# Antibody variants against nucleoside 2-deoxyribosyltransferase

A loop methionine, its flexible and hydrophobic side chain available to a binder, was the most distinctive residue of this site on nucleoside 2-deoxyribosyltransferase. Beside its loop lay a helical surface bearing histidines and tyrosines. The binder was an antibody Fv, with VH and VL each numbered sequentially. All structures and changes in binding described here were computed, and none was measured.

Target sequence: MTTFKPRVFISGPMTGIEYFNYPAFHHAAYQLEAEFSIISPAHRDNGMPLQPPSAGSEKPWTYYMRDSLRKLMEADCIFMLPGWETSRGAQIEHHLAELLDIKVINPNILGGSDEDS

Starting design: VH: EVQLQESGPSLVKPSQTLSLTCSVTGDSVTSNAWSWIRKFPGNKLEYMGYINKNGKTYYHPSLKSRISITRDTSKNQYYLQLNSVTTEDTATYYCARIDGRYWGQGTSVTVSS VL: DIVLTQSPATLSVTPGDSVSLSCRASQSIYMYLHWYQQKSHESPRLLIKYTDLLQSGIPSRFSGSGSGTDFTLSINSVETEDFGMYFCQQVSVESLTFGGGTKLEIK

Co-folded model of the target and the binder:
């Protein structure tokens, strides 16, 4: 028996933010995982956060960007974290999602039942 | 539908080893991470440690010389062993899934002569 | 270890009151904080995970907020079934820790 969960790519700013913005990516993943299969650059182990790469172990931005785009091609939809509008990588991902008809999920859908009332 | 149940002795003598079993139903011990937590008299909770889905363990530093968490995948159980107990180990012991969603009922253990 | 300090230790209220319970961490835990309720003779019950994600089956009068080091559990219009112990737990590092608890009791 197969259960369908659409795959969601989580996109947002990372460079220049404390802890590579992993907390924001993780929070979105924990909210979304009830209904989606998660594709995220911020890795987790059984829900426990994993550390981002150390500065001495980083690969070039283009390496991470290419990896991110490959993962985006596997996604059914994209979720944009706050601040994506100022992130070069997230802007590229958003633009490609629009061109490829990969649906952008509305952030308000993730809010609690009382968030907009 | 996921259920956890602790079993083991309610009384242990000082210097002996406390051994507890957690029986898991509705989930697999290899599909998640599984914890032991205890509540002392006075309502203080201590996180003792966990065993991950790949079998790696984490132990609270204050317990690391005395604690062992293991599992038996064929019985779908995981275990706590706490060596060299003292009266300060008197507590209610819980097994729980690491996400905090499912807990056993708790088992009261007294360490006394 | 990351120390979580809960205040007040005891909070006495009348049903219908709205209350806030505090949890303060000794260092930033970002948003990696859970809230539990424990009534007498029961196991802990997860109310809220990751600061503000209300768990299925938990009444909407419960909510969570905060970030970094300061976190709050709010209960709008306390009901008689809400009395008991409340614990916060940080899950930011492998050395998971609990706060000391707040007892919510009837005035």
């Amino acid at each position: 028996m197969t259960t369908f969960k659409p795959r969601v790519f989580i996109s947002g700013p990372m460079t220049g933010i404390e802890y590579f913005n992993y907390p924001a990516f993780h929070h979105a993943a924990y909210q979304l995982e009830a209904e989606f299969s998660i594709i995220s650059p911020a890795h987790r182990d059984n829900g426990m956060p994993l550390q981002p790469p150390s500065a001495g172990s980083e690969k070039p931005w283009t390496y991470y960007m290419r990896d991110s785009l490959r993962k985006l091609m596997e996604a059914d939809c994209i979720f944009m974290l706050p601040g994506w509008e100022t992130s070069r990588g997230a802007q590229i991902e958003h633009h490609l999602a629009e061109l490829l008809d990969i649906k952008v999920i509305n952030p308000n859908i993730l809010g609690g039942s009382d968030e907009d009332s | 539908e996921v259920q956890l149940q602790e079993s083991g002795p309610s009384l242990v003598k000082p210097s002996q080893t406390l051994s507890l079993t957690c029986s898991v139903t509705g989930d697999s011990v290899t599909s998640n991470a599984w914890s032991w937590i205890r509540k002392f008299p006075g309502n203080k909770l201590e996180y003792m440690g966990y065993i991950n889905k790949n079998g790696k363990t984490y132990y609270h530093p204050s317990l690391k010389s005395r604690i062992s968490i293991t599992r038996d995948t064929s019985k779908n159980q995981y275990y706590l062993q706490l060596n060299s107990v003292t009266t300060e180990d008197t507590a209610t012991y819980y097994c729980a899934r690491i996400d905090g969603r499912y807990w056993g009922q708790g088992t009261s253990v007294t360490v006394s002569s | 270890d990351i120390v979580l300090t809960q205040s007040p230790a005891t909070l006495s209220v009348t049903p219908g009151d709205s209350v806030s319970l505090s949890c303060r961490a000794s260092q930033s835990i970002y948003m990696y904080l859970h809230w539990y309720q424990q009534k007498s003779h029961e196991s802990p019950r997860l109310l809220i995970k990751y600061t503000d994600l209300l768990q299925s089956g938990i009444p909407s009068r419960f909510s969570g907020s905060g970030s970094g080091t300061d976190f709050t559990l709010s209960i709008n219009s306390v009901e008689t079934e809400d009395f008991g112990m409340y614990f916060c737990q940080q899950v930011s590092v492998e050395s998971l820790t609990f706060g000391g608890g707040t007892k919510l009791e009837i005035k």

In the starting model, VH I98 and VL L96 packed against the methionine, target M48. CDR-H1 and CDR-H2 met target D45 and N46 in the same loop, while CDR-L1 and CDR-L2 covered target P23, H26, H27 and Y30 on the helix.

## 1. VL Y50W/L53D

VL Y50W/L53D was predicted to bind much more weakly than the starting design. In CDR-L2, VL Y50 had packed against target Y30 and made hydrogen bonds involving target H27 and the G47 backbone. VL L53 had rested on target H27, Y30 and Q31. The variant could not be placed with confidence, so its own contacts were unknown. Tryptophan lacks the tyrosine hydroxyl and aspartate puts charge against aromatic rings, and either could have been responsible.

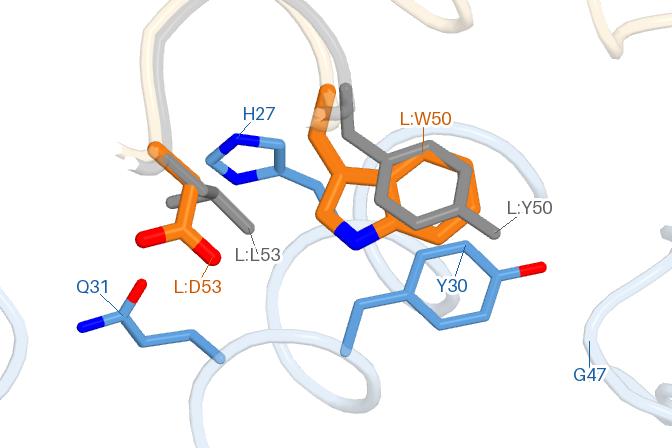
VL Y50W/L53D is laid onto the starting pose near target H27, Y30, Q31 and G47, with old side chains gray, new ones orange and target residues blue. Here and below, any dashes link polar atoms that lie close in one sampled model; the text goes by what most predictions agree on, which may be fewer bonds.

## 2. VH K53N and VL Y32N/L96M

With VH K53N and VL Y32N/L96M, predicted affinity fell sharply, and no reliable pose emerged. VL Y32 in CDR-L1 had bridged helix and loop, packing on target P23, H26 and P49 and hydrogen-bonding to H26. Asparagine was probably too short for that role. The other changes disturbed VH K53 against target N46 and VL L96 against target M48, so the cause remained open.

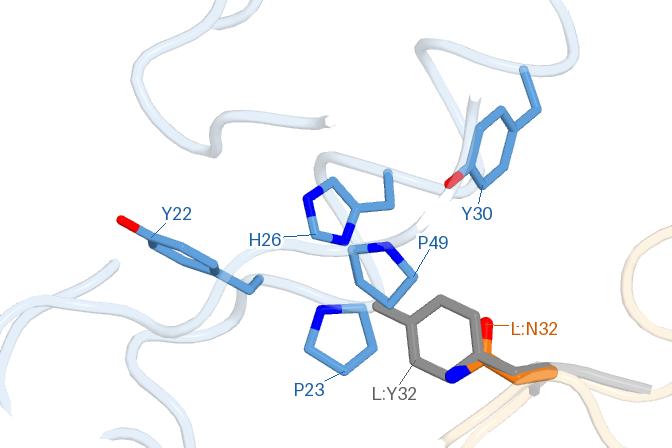
VL Y32N is overlaid on the starting pose beside target P23, H26 and P49.

## 3. VL Y30H/Y32Q

VL Y30H/Y32Q was expected to reduce affinity greatly. VL Y30 had hydrogen-bonded to target E18 and lain against E18, Y19 and P23, near the surface covered by VL Y32. Histidine and glutamine can both form hydrogen bonds, but neither offers a tyrosine's broad face to proline. Lost packing was a plausible explanation, although the variant's position was uncertain.

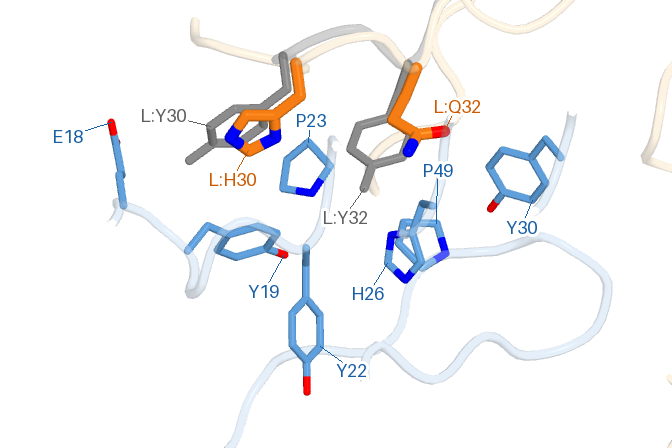
VL Y30H/Y32Q is shown on the starting pose with target E18, Y19, P23, H26 and P49.

## 4. VH N52L/K53S/I98Y

Under VH N52L/K53S/I98Y, computed binding went far down, with no dependable pose. Leucine could not keep the hydrogen bond from VH N52 to target D45, and serine shortened the side chain that had touched target N46. In CDR-H3, tyrosine may have been too bulky for the space beside target M48.

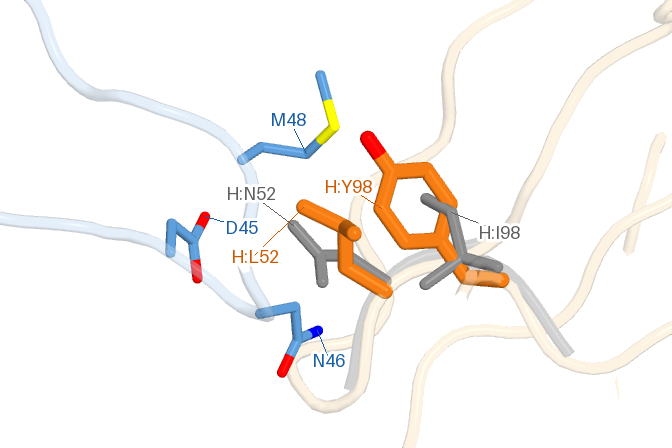
VH I98Y and N52L are superimposed on the starting pose near target D45, N46 and M48.

## 5. VL M31I/Y32H/L96W

VL M31I/Y32H/L96W lowered predicted affinity steeply and left the binding mode unresolved. VL M31 had fitted against target P23, H26 and H27, where branched isoleucine might have adapted less well. Histidine shortened the reach of VL position 32, and tryptophan may have crowded target M48. The starting design remained the best design so far.

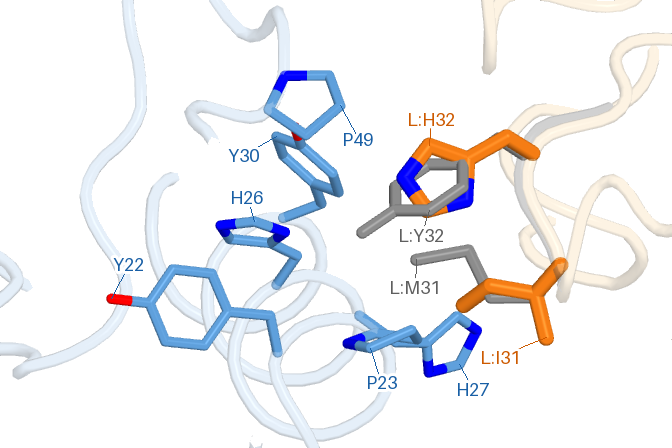
VL Y32H and M31I appear on the starting pose alongside target P23, H26, H27 and P49.

## 6. VH N52S/I98L and VL D52N

VH N52S/I98L with VL D52N was predicted to bind much more tightly and became the best design so far. VH S52 packed on target N46, replacing the hydrogen bond to D45. VH L98 still met target M48, and neutral VL N52 kept the hydrogen bond that aspartate had made to target H27.

The pose also shifted. VL Y30 left target E18 and P23 and gained packing on Q51 and P52, while VL M31 exchanged target H26 for Y19. VL Y32 now reached target L50, and VL Y50 lay against target H26 and P49. A smaller side chain and a differently branched one may have let the Fv settle more closely around the loop, but no single change could be credited. All three were carried forward.

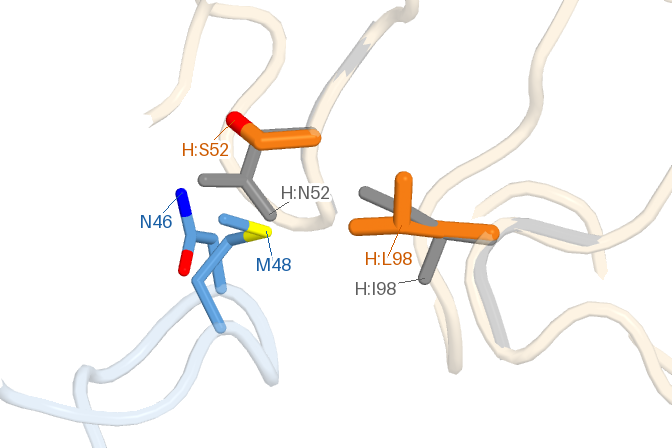
VH I98L and N52S are shown near target N46 and M48, with the old binder laid onto the new pose.

## 7. VH R101L and VL Y32F/Y50E

For VH R101L with VL Y32F/Y50E, computed binding dropped far below the new best design so far, and no pose was convincing. Leucine could not form the salt bridge that VH R101 had made with target E33. Phenylalanine lacked the hydroxyl of VL Y32, which had hydrogen-bonded to target H26 and the L50 backbone. Glutamate replaced the ring of VL Y50 with a charge beside target H26 and P49. Any of these losses might have mattered.

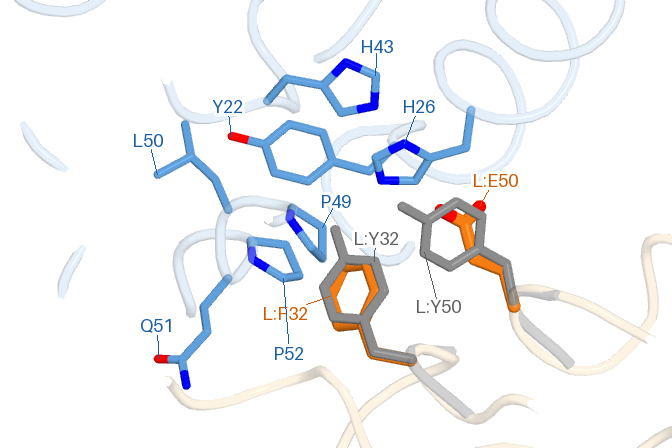
VL Y32F/Y50E is placed on the earlier design's pose near target H26, P49 and L50.

## 8. VH S31Y and VL Y30W

Combining VH S31Y with VL Y30W was expected to reduce affinity substantially. VH S31 in CDR-H1 had only grazed target T2, whereas VL Y30 had packed among target Y19, Q51 and P52. Both replacements added bulk and may not have fitted, but without a trustworthy pose no clash could be established.

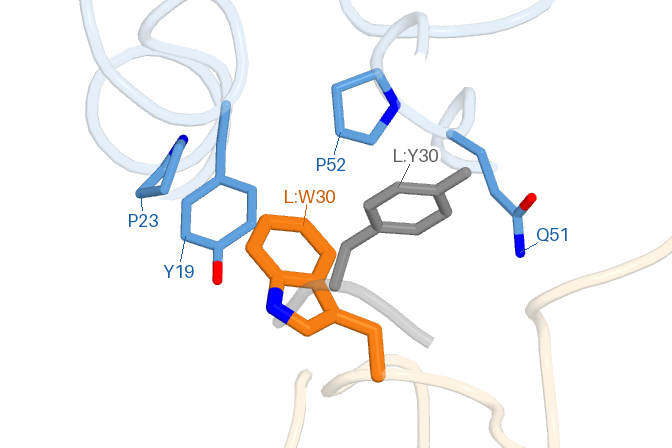
VL Y30W is shown with target Y19, P23, Q51 and P52.

## 9. VL V91I/V93E

VL V91I/V93E left predicted affinity essentially unchanged and was not carried forward. In CDR-L3, VL I91 packed on target P49, which valine had scarcely reached. VL E93 stayed at the fringe of target M48 and Q51, like the valine before it. Elsewhere, target Y19 lost its packing with VL S67 and its backbone hydrogen bond with VL G68, perhaps offsetting the gain.

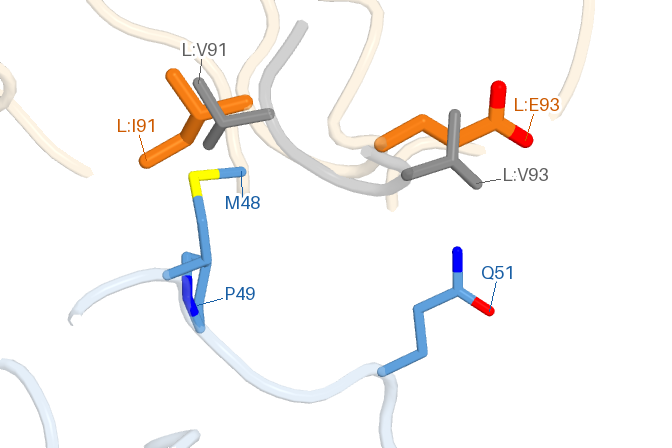
VL V91I/V93E is shown beside target M48, P49 and Q51.

## 10. VL Y50L/E94D

With VL Y50L/E94D, predicted affinity fell a long way, and the variant could not be reliably positioned. Leucine stayed hydrophobic but gave up the flat ring that had covered target H26 and P49. VL E94 had formed a salt bridge with target R44, and aspartate kept that charge on a shorter side chain. This variant alone could not separate the two effects.

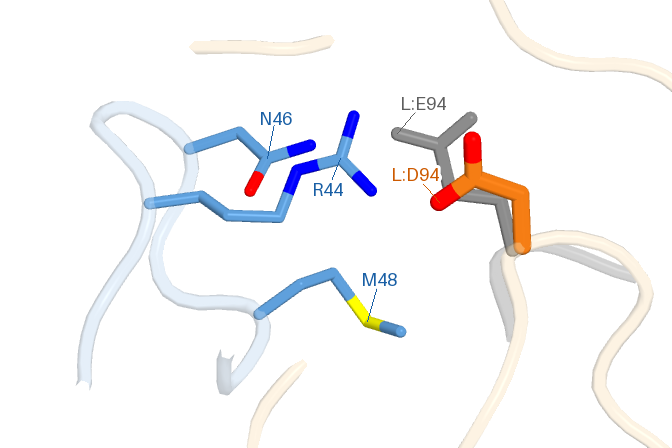
VL E94D is overlaid on the earlier design's pose near target R44, N46 and M48.

## 11. VH Y50R and VL Y32F/Y50L

VH Y50R with VL Y32F/Y50L was predicted to bind far more weakly, in no well-defined orientation. VH Y50 in CDR-H2 had hydrogen-bonded to target N46, and arginine brought positive charge to a loop already carrying target R44. The VL changes again removed the hydroxyl at position 32 and the ring at position 50, so their repeated appearance suggested, without proving, that these features mattered.

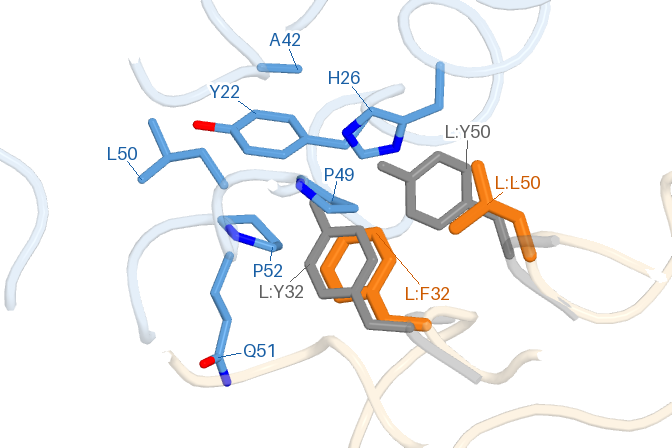
VL Y32F/Y50L is shown with target H26, P49 and L50.

## 12. VL Q55E/E94A

VL Q55E/E94A sent computed binding down markedly and yielded no credible pose. Alanine could not pair with target R44. Glutamate kept roughly the shape of VL Q55 but placed a charge where it had packed on target Y30. Either the lost salt bridge or the cost of shielding that charge from water could have contributed.

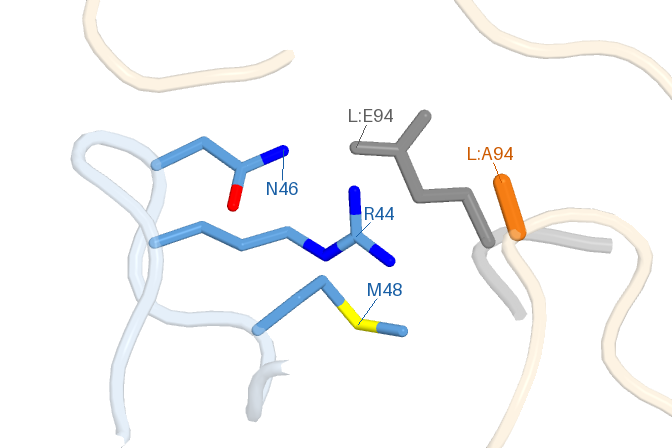
VL E94A is shown near target R44, N46 and M48.

## 13. VH L98V and VL Y30Q

After VH L98V and VL Y30Q, predicted affinity was much lower and the pose was in doubt. Valine may have been too short to reach target M48, which both isoleucine and leucine had contacted. Glutamine removed the ring lying against target Y19, Q51 and P52, probably thinning the packing there too.

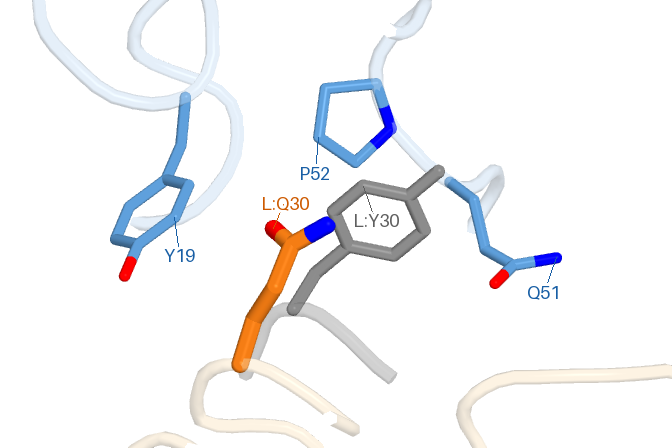
VL Y30Q is shown beside target Y19, Q51 and P52.

## 14. VL M31N/S92A/L96Y

VL M31N/S92A/L96Y was expected to reduce affinity heavily, and its placement was unresolved. Asparagine put a short polar group where VL M31 had packed on target Y19 and P23. Alanine removed the VL S92 hydroxyl, a hydrogen-bond partner for target Q51. Tyrosine at VL position 96, like tryptophan earlier, may have been too large beside target M48.

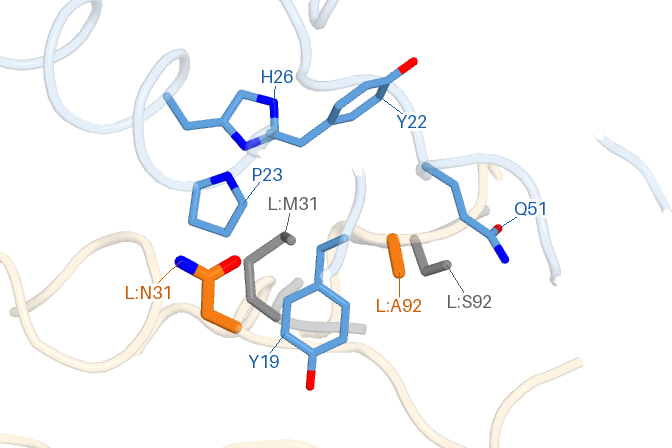
VL M31N and S92A are shown with target Y19, P23 and Q51.

## 15. VL V93E/E94D

VL V93E/E94D was predicted to bind more tightly, and both changes were kept. VL D94 retained the salt bridge to target R44, while VL E93 made only glancing contact with target M48 and Q51. VL N52 lost its hydrogen bond to target H27. These contacts did not explain the gain, though extra negative charge near target R44 may have helped. Because aspartate was tolerated here, VL Y50L was the likelier cause of the decline in variant 10.

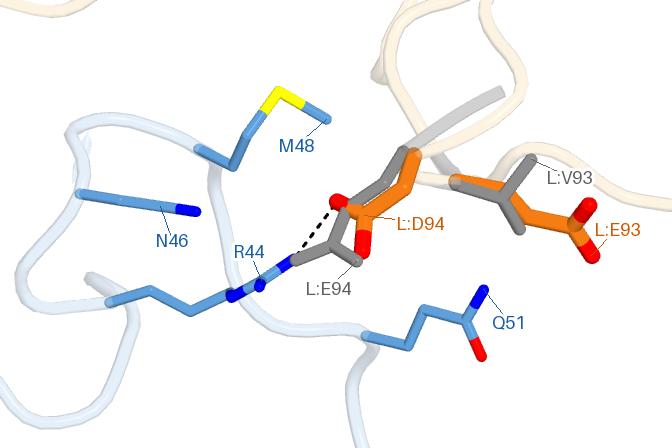
VL E94D and V93E are shown near target R44, N46, M48 and Q51.

## The best design and what the target favored

Variant 15 was the best overall, carrying VH N52S/I98L and VL D52N/V93E/E94D. Its predicted affinity was far above that of the start, and its modelled interface was moderately confident.

Final design: VH: EVQLQESGPSLVKPSQTLSLTCSVTGDSVTSNAWSWIRKFPGNKLEYMGYISKNGKTYYHPSLKSRISITRDTSKNQYYLQLNSVTTEDTATYYCARLDGRYWGQGTSVTVSS VL: DIVLTQSPATLSVTPGDSVSLSCRASQSIYMYLHWYQQKSHESPRLLIKYTNLLQSGIPSRFSGSGSGTDFTLSINSVETEDFGMYFCQQVSEDSLTFGGGTKLEIK

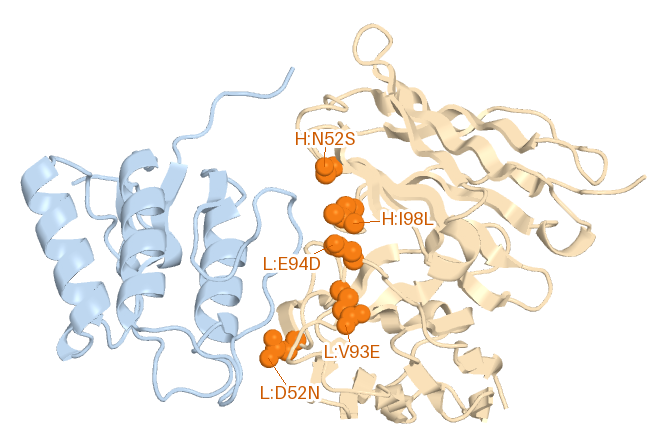
The whole final complex is shown with the target pale blue, the binder pale orange and side chains that differ from the start as orange spheres.

The predictions favored leucines at VH 98 and VL 96 around target M48, and tyrosines over the neighboring rings and prolines. VL Y30 covered target Y19 and P52, and VL Y32 and Y50 covered target H26 and P49. VL M31 supplied flexible packing on target Y19 and P23, while VL L53 and Q55 gave target Y30 uncharged partners. The favored polar contacts were an acid at VL 94 for target R44, VH Y50 for target N46, VL S92 for target Q51, and the VL Y32 hydroxyl for target H26 and the L50 backbone.

Because every variant combined changes, the cautions were provisional. The predictions argued against replacing the VL tyrosines, putting large aromatics beside target M48, adding charge against target Y30, or leaving target R44 without an acidic partner.